The target is a YodL-like protein from Bacillaceae, possibly a single domain of it. The site combines a helical patch with neighboring loops and a little strand, and the binder is an antibody Fv with heavy and light chains.

Target sequence: MPLLEKIIRPKLLRSTYDVTIFQTPNYGEEKGYEKVYRISVEANNHEEALYQTFRTFNVPDLVPKDYQGRYIATRDIVFIDEGRRGHFYYRLQSNGWKRVNRIVIH

Starting design: VH: QVQLVQSGAEVKKPGASVKVSCKAFGYIFTNYRIHWVRQAPGQGLEWVGWISPKSGSTNYAQKFQGRVTMTRDTSISTAYMELSRLRSDDTAVYYCARIDHKRLNLEIWGQGTMVTVSS VL: DIQMTQSPSSVSASVGDRVTIACRASESIQISLNWYQQRPGKAPQLLIYAASYLQSGVPSRFSGSGSGTDFTLTINSLQPEDFATYYCQQYLSNPLTFGGGTKLEIK

In silico complex, binder last:
């Protein structure tokens, strides 16, 4: 029997990503990150998950009612937890998201 | 009623210093940063910096680094901006404004303090 | 720093006119843009946040649109109290930066 290969389709490849937002207490600070929110995000890949996360926390009508953080801005960090597949930290910069080392937040 | 009330107009000579006050009313002073923004006559808005009343930490625009000092007195809910070694091009209205720490906008502004630097 | 450029620097219009004011960011700020109105001798007042959302108490004749680098403030049916200077301001990155302003004058 032939091996069933994973069929890649745009909508059929959506995963549920475990996303955590880290922010400094004040906008413009460089250290002292705190966990401010954790949410599941459906997306095809990390790039889409980060985009959906930015929208969810910047579009006023989409922001969860219990969100106590600020609108996501540069230097804010999004953590994507894939368990055994890895731990991925991304820092927002003016030209997009950059993968960073966990040490940035401690 | 949330408001910011600033000290009165100042006339200074070049080389002097000025200290502008900004008293907060109607909210918990330590919960919100205070931004300082100035406007020279007939000109646009120029950001000077911010102070966190809770921690006292500050962030200054590069242009003002070394000449500006921002402080606060939490017991009287008042923020201060001191600008030293004044020059004629420091003549401006100086505003304090409270940032909304969630929306990152300057919703509440003081009435402004005119600082005139002339010989 | 993200530079904000407004155009025109001034515009003359009559009561009842429709006016548009442009704001351009030097790099994408997505929707992280505020608009302020400053009447002569007064402090600026927040008008629009998140590019297109009206602040409480702002008349519906004001609207904002755009994302990325190009933004527009529109005032439908100008009223006498709308003659003021308008500023855009980005908040995606520290430091906060303002456009140069657009002065709206009565014709």
């Amino acid at each position: 029997m032939p091996l069933l290969e994973k069929i890649i389709r745009p909508k059929l490849l959506r995963s549920t990503y475990d996303v955590t937002i880290f922010q400094t207490p004040n906008y413009g600070e460089e250290k002292g990150y705190e966990k401010v929110y954790r949410i599941s995000v459906e997306a095809n890949n990390h790039e889409e998950a980060l985009y959906q996360t930015f929208r969810t926390f910047n579009v006023p009508d989409l922001v969860p009612k219990d969100y106590q953080g600020r609108y996501i801005a540069t230097r804010d960090i999004v953590f994507i937890d894939e368990g055994r597949r890895g731990h991925f930290y991304y820092r927002l910069q003016s030209n997009g998201w950059k993968r960073v080392n966990r040490i940035v937040i401690h | 009623q949330v408001q910011l009330v600033q000290s009165g107009a100042e006339v200074k000579k070049p080389g002097a210093s000025v200290k502008v006050s900004c008293k907060a009313f109607g909210y918990i002073f330590t919960n919100y940063r205070i931004h300082w923004v100035r406007q020279a006559p007939g000109q646009g808005l120029e950001w000077v910096g911010w102070i966190s009343p809770k921690s006292g930490s500050t962030n200054y625009a590069q242009k003002f680094q070394g000449r500006v000092t921002m402080t606060r007195d939490t017991s009287i809910s008042t923020a201060y901006m001191e600008l030293s070694r004044l020059r004629s091009d420091d003549t401006a209205v100086y505003y304090c404004a409270r940032i909304d720490h969630k929306r990152l906008n300057l919703e509440i502004w003081g009435q402004g303090t005119m600082v005139t630097v002339s010989s | 720093d993200i530079q904000m450029t407004q155009s025109p620097s001034s515009v003359s219009a009559s009561v009842g006119d429709r006016v548009t004011i442009a704001c351009r960011a030097s790099e994408s700020i997505q929707i992280s843009l505020n608009w302020y109105q400053q009447r002569p001798g007064k402090a600026p007042q927040l008008l629009i946040y998140a590019a297109s959302y009206l602040q409480s108490g702002v008349p519906s004749r004001f609207s904002g649109s755009g994302s990325g680098t190009d933004f527009t403030l529109t005032i439908n049916s100008l009223q006498p109290e709308d003659f003021a200077t308008y500023y855009c301001q980005q908040y995606l990155s520290n430091p906060l930066t303002f456009g140069g302003g657009t002065k709206l004058e009565i014709k």

Numbering is sequential along each chain, not by an antibody scheme. All structures and changes in binding come from computational prediction, not from laboratory measurement. Each design adds substitutions to the best one so far, called the incumbent, and is compared with it.

## Design 1

Q: If we introduce heavy R103D and L104Y in CDR-H3, with light N94S in CDR-L3, should we expect improvement?

A: No, expect a steep decline. In the incumbent, heavy Arg103 rests against target Tyr71, heavy Leu104 against target Tyr27 and Arg70, and light Asn94 against target Tyr27 and Gly28. The variant cannot be placed reliably, so charge reversal and added bulk are only possible causes.

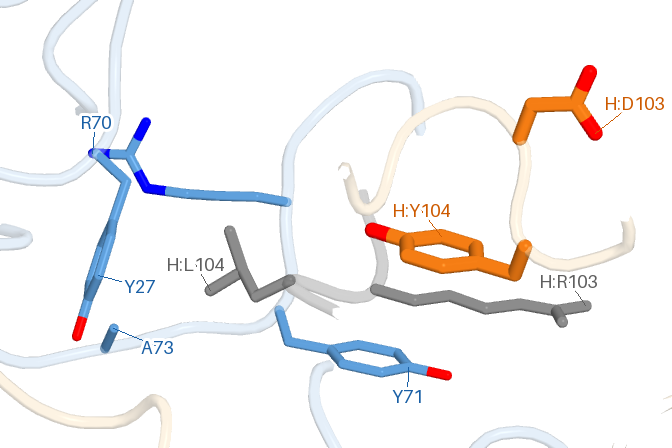
Heavy L104Y and R103D are laid onto the incumbent's pose near target Tyr27, Arg70 and Tyr71, with old side chains gray, new ones orange and target residues blue. Here and below, any dashes link polar atoms that lie close in one sampled model; the text goes by what most predictions agree on, which may be fewer bonds.

## Design 2

Q: Are heavy S57Y and K102M, with light S93H, an upgrade?

A: No, they are a predicted downgrade. In CDR-H3, heavy Met102 keeps the backbone hydrogen bond to target Tyr71 but loses lysine's bond to target Gln68. In CDR-L3, light His93 loses serine's bond to target Thr74. Heavy position 57 in CDR-H2 only grazes target Glu29 either way. The lost bonds may outweigh some new packing and a bond from heavy His101 to the target Gln68 backbone.

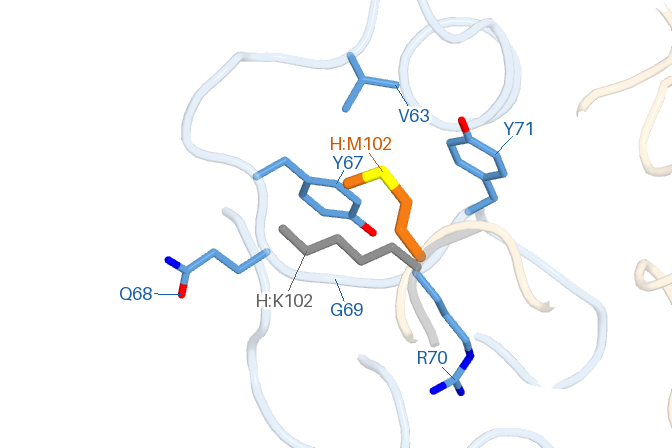
Heavy K102M is shown with target Tyr67, Gln68 and Tyr71.

## Design 3

Q: Imagine the incumbent with heavy K102Y and light S93L. How would its affinity compare?

A: Predicted affinity is much lower. The substitutions replace the side chains that hydrogen-bond to target Gln68 and Thr74 with more hydrophobic ones. That may suit these polar partners poorly, but there is no dependable structure to confirm it.

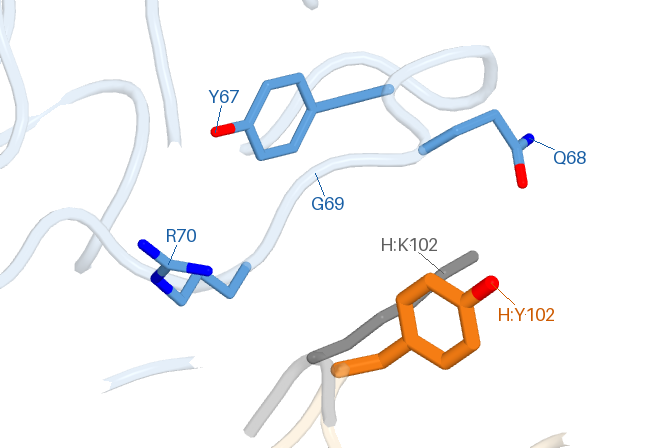
Heavy K102Y is laid onto the incumbent's pose beside target Tyr67, Gln68 and Arg70.

## Design 4

Q: How would heavy R33L, with light S32Y and Y49W, change engagement with the target?

A: Modelled engagement weakens sharply. Beforehand, heavy Arg33 in CDR-H1 meets target Asn26 and Tyr27, light Ser32 in CDR-L1 brushes target Phe54 and Asn58, and light framework Tyr49 lies against target Pro60. The larger rings might crowd the helical patch, though the variant's placement is too uncertain to tell.

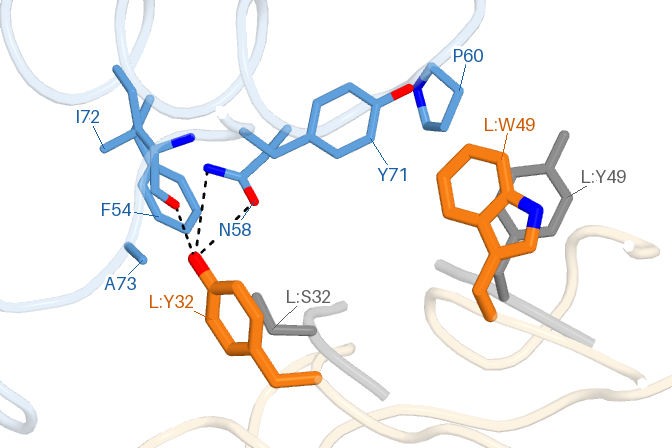
Light S32Y and Y49W appear with target Phe54, Asn58 and Pro60.

## Design 5

Q: Should we expect light Q30F, in CDR-L1, to improve the binder?

A: Yes, improvement is expected. The glutamine touches target Phe54, while the phenylalanine also reaches target Asn58 and Val59. An aromatic ring probably covers this partly hydrophobic surface better, even though light Ile31 loses contact with target Asn58. Light Q30F is carried forward.

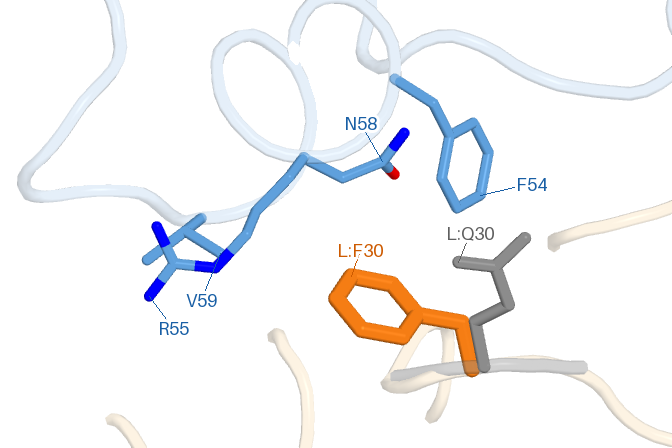
Light Q30F is shown with target Phe54, Arg55, Asn58 and Val59.

## Design 6

Q: Is heavy R103K an upgrade over the incumbent?

A: No, it is a predicted sideways move. Lysine lies against target Tyr71 just as arginine does, suggesting that either long, positively charged side chain suits this aromatic neighbor. The incumbent keeps arginine.

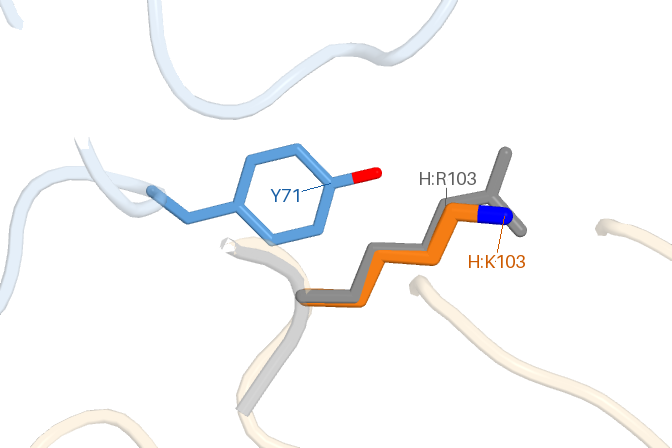
Heavy R103K appears beside target Tyr71.

## Design 7

Q: Picture a version with heavy K102A and L104Y, plus light Y49M. How would its affinity compare?

A: Expect far lower affinity. Alanine cannot make lysine's side-chain bond to target Gln68, tyrosine adds bulk near target Tyr27 and Arg70, and methionine replaces a ring beside target Pro60. Any of these could matter, but no trustworthy binding arrangement emerges to separate them.

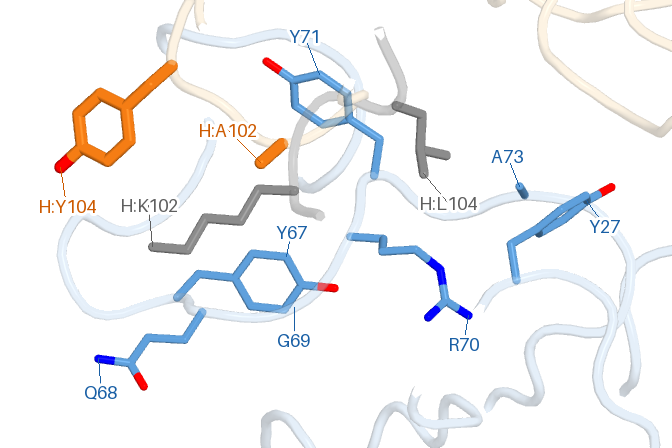
Heavy K102A and L104Y are shown with target Tyr27, Gln68, Arg70 and Tyr71.

## Design 8

Q: How would heavy Y32H, with light I31V and N94L, change engagement?

A: They strengthen predicted engagement, and all three enter the incumbent. Light Leu94 stays against target Tyr27, without asparagine's backbone hydrogen bond there or its contact with target Gly28. Light position 31 in CDR-L1 shifts from target Val59 to Asn58, while heavy position 32 in CDR-H1 has no consistent contact before or after.

Elsewhere, the light Leu92 backbone regains a bond to target Tyr27, while heavy Trp50, light Glu27 and light Leu96 lose contact with target Gly28, Ser94 and Tyr27, respectively. Leucine may suit the target's tyrosine ring, but these mixed changes do not clearly explain the gain.

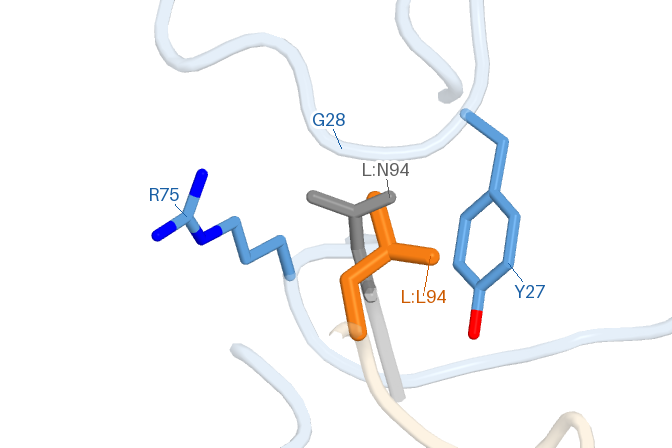
Light N94L appears with target Tyr27, Gly28 and Arg75.

## Design 9

Q: If we introduce heavy H101N in CDR-H3, should the binder improve?

A: No, expect no meaningful change. Histidine only skims target Pro25, Gln68 and Arg70, and asparagine skims just the last of these. Neither seems to contribute much, and histidine stays.

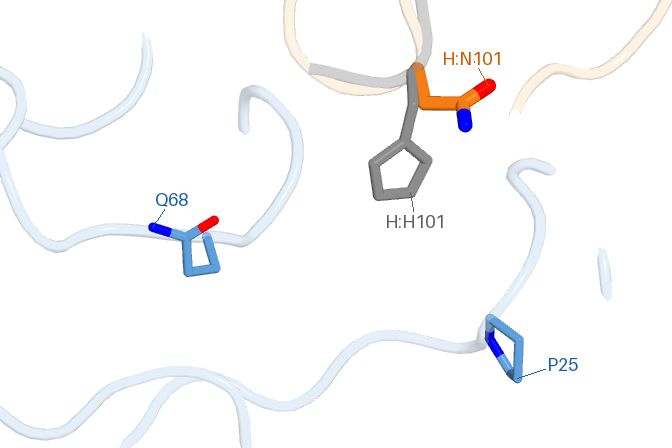
Heavy H101N is shown near target Pro25 and Gln68.

## Design 10

Q: Is heavy W50I, in CDR-H2, an upgrade for binding?

A: No, it is a large predicted downgrade. Tryptophan spreads across target Asn26, Tyr27 and Glu29 and hydrogen-bonds to the target Tyr27 backbone. Isoleucine, smaller and without a side-chain donor, hardly reaches that tyrosine. Bonds from heavy Lys102 to target Gln68 and from light Leu92 to target Tyr27 also disappear, so the indole probably steadies the wider interface.

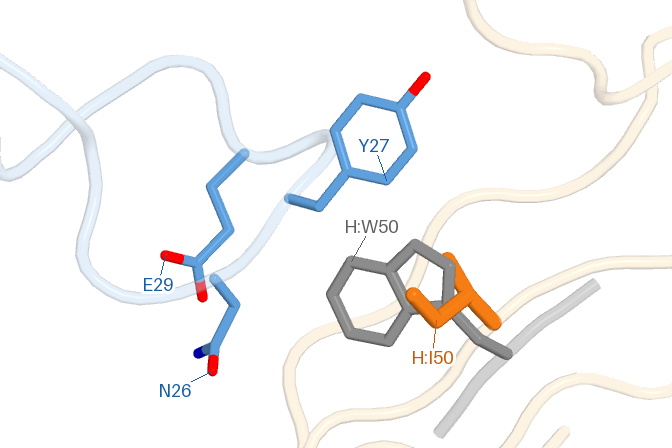
Heavy W50I appears with target Asn26, Tyr27 and Glu29.

## Design 11

Q: Imagine adding heavy R103Y with light F30Y and S93G. How would affinity compare?

A: Computed affinity is far lower. The substitutions remove a positive charge beside target Tyr71, add a hydroxyl near target Phe54 and Val59, and delete the hydroxyl that bonds to target Thr74. Without a reliable model of the complex, the cause remains open.

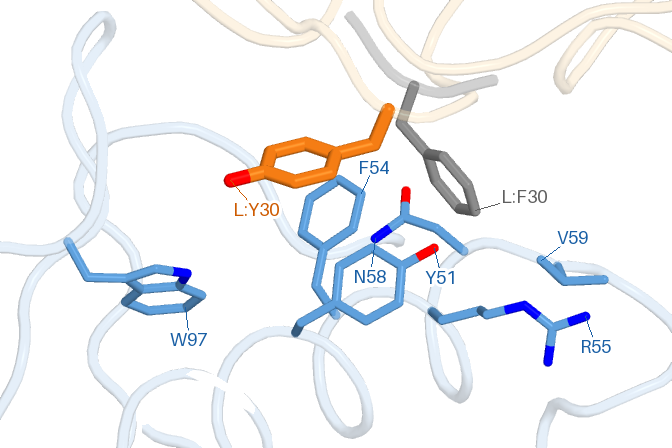
Light F30Y is shown with target Tyr51, Phe54, Arg55, Asn58 and Val59.

## Design 12

Q: What would heavy R33L and light S93D do to engagement?

A: They strengthen modelled engagement, and both are carried forward. Light Asp93 preserves serine's hydrogen bonds with target Tyr27 and Thr74, touches target Ser94 and forms a salt bridge with target Arg75. Light Glu27 recovers its bond to target Ser94. Heavy Leu33 still rests on target Asn26, without arginine's hydrogen bond.

The new charge pair is a plausible reason, though neither substitution is tested alone. Heavy R33L also occurs in Design 4, which shows how a poor combination can contain an acceptable substitution.

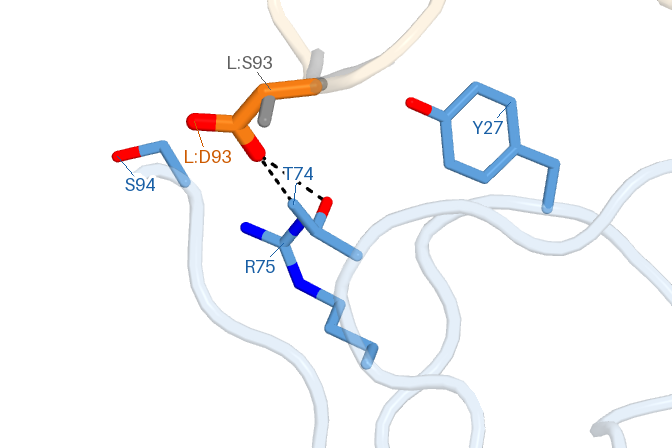
Light S93D appears with target Tyr27, Thr74, Arg75 and Ser94.

## Design 13

Q: Should we expect improvement from heavy L33F and R103Q, with light L94V?

A: No, expect a large decline. Heavy Phe33 adds contact with target Glu29, heavy Gln103 still meets target Tyr71, and light Val94 adds a backbone bond to target Tyr27. However, heavy Trp50 loses its hold on target Asn26 and Tyr27 and touches target Gly28 instead. The new phenyl ring may be displacing the tryptophan.

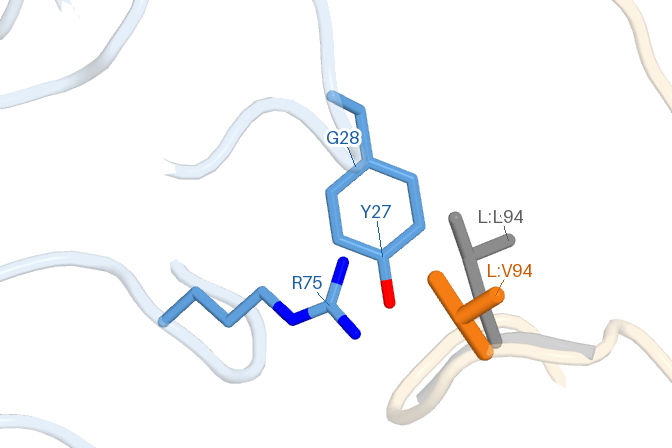
Light L94V is shown with target Tyr27, Gly28 and Arg75.

## Design 14

Q: Is light E27H, in CDR-L1, an upgrade?

A: No, the prediction is a sideways move. Glutamate's hydrogen bond to target Ser94 gives way to histidine packing against the same residue. That bond appears dispensable, though the incumbent retains glutamate.

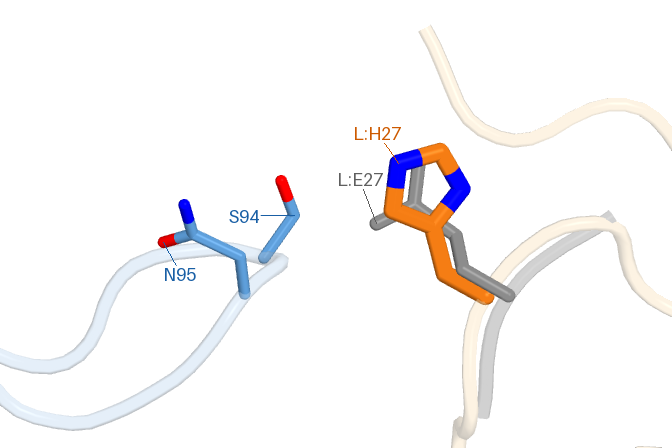
Light E27H appears beside target Ser94 and Asn95.

## Design 15

Q: Suppose the binder differs only by heavy S52K and K102D, plus light D93H. How would its affinity compare?

A: Predicted affinity is much lower. In CDR-H2, heavy Ser52 scarcely reaches target Asn26, whereas lysine forms a salt bridge with target Glu29. But light His93 gives up the bridge to target Arg75, heavy Asp102 loses target Gln68, and heavy Trp50 no longer packs against target Asn26 and Tyr27. The new charge pair apparently cannot offset these losses.

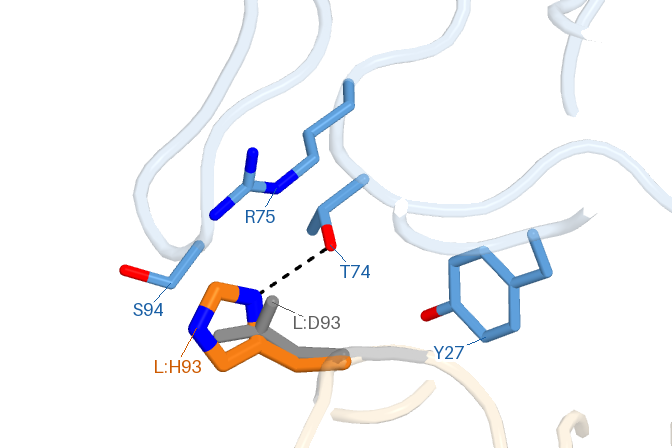
Light D93H is shown with target Tyr27, Thr74, Arg75 and Ser94.

## Design 16

Q: How would light Y53W in CDR-L2 and light L96Y in CDR-L3 change engagement?

A: Predicted engagement is about the same, so the incumbent stands. Light Trp53 still covers target Pro60 and Asp61 but lacks tyrosine's hydrogen bond to the latter. Light Tyr96 meets target Tyr27 more fully than leucine does, while the backbones of light Tyr91 and Asp93 lose their bonds to it. Gains and losses may cancel.

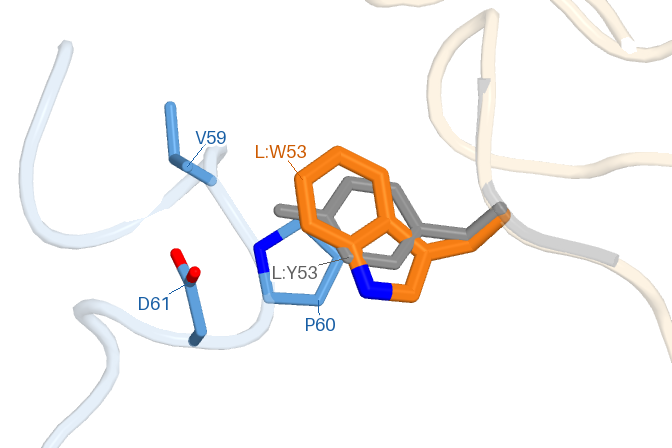
Light Y53W appears with target Val59, Pro60 and Asp61.

## What the target favors

The overall best is Design 12, predicted to bind far better than the start and with a confidently modelled interface. It carries heavy Y32H and R33L, and light Q30F, I31V, S93D and N94L.

Final design: VH: QVQLVQSGAEVKKPGASVKVSCKAFGYIFTNHLIHWVRQAPGQGLEWVGWISPKSGSTNYAQKFQGRVTMTRDTSISTAYMELSRLRSDDTAVYYCARIDHKRLNLEIWGQGTMVTVSS VL: DIQMTQSPSSVSASVGDRVTIACRASESIFVSLNWYQQRPGKAPQLLIYAASYLQSGVPSRFSGSGSGTDFTLTINSLQPEDFATYYCQQYLDLPLTFGGGTKLEIK

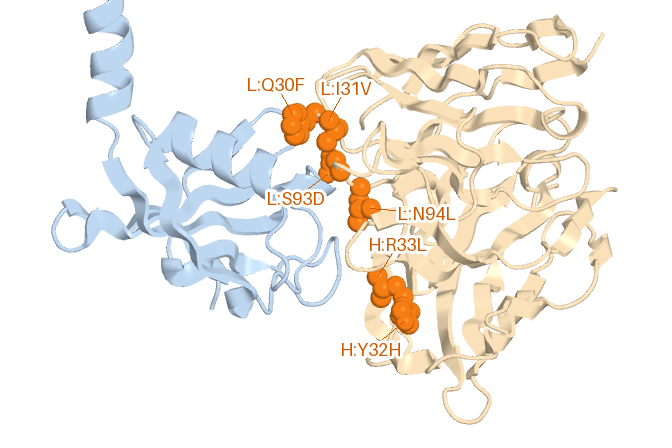
The whole final complex shows the target in pale blue, the binder in pale orange and side chains that differ from the start as orange spheres.

The clearest preferences come from single substitutions. The predictions favor tryptophan at heavy 50, against the target loop around Tyr27, and phenylalanine at light 30, against the patch around target Phe54 and Val59. Heavy 103 accepts arginine or lysine beside target Tyr71, while heavy 101 and light 27 tolerate the alternatives tried.

On the weaker evidence of combinations, the predictions favor aspartate at light 93 for target Thr74 and Arg75, lysine at heavy 102 for target Gln68, and leucines at light 94 and heavy 104 around target Tyr27. Backbone bonds from light Tyr91, Leu92 and Asp93 also hold that tyrosine, and light Tyr49 and Tyr53 cover target Pro60.

The predictions argue against shrinking heavy Trp50 or crowding it with bulky neighbors. Replacing heavy Lys102, removing the positive charge at heavy 103, and placing tyrosine at heavy 104 or histidine at light 93 also call for caution: each occurs only in designs that fare worse, although always alongside other substitutions.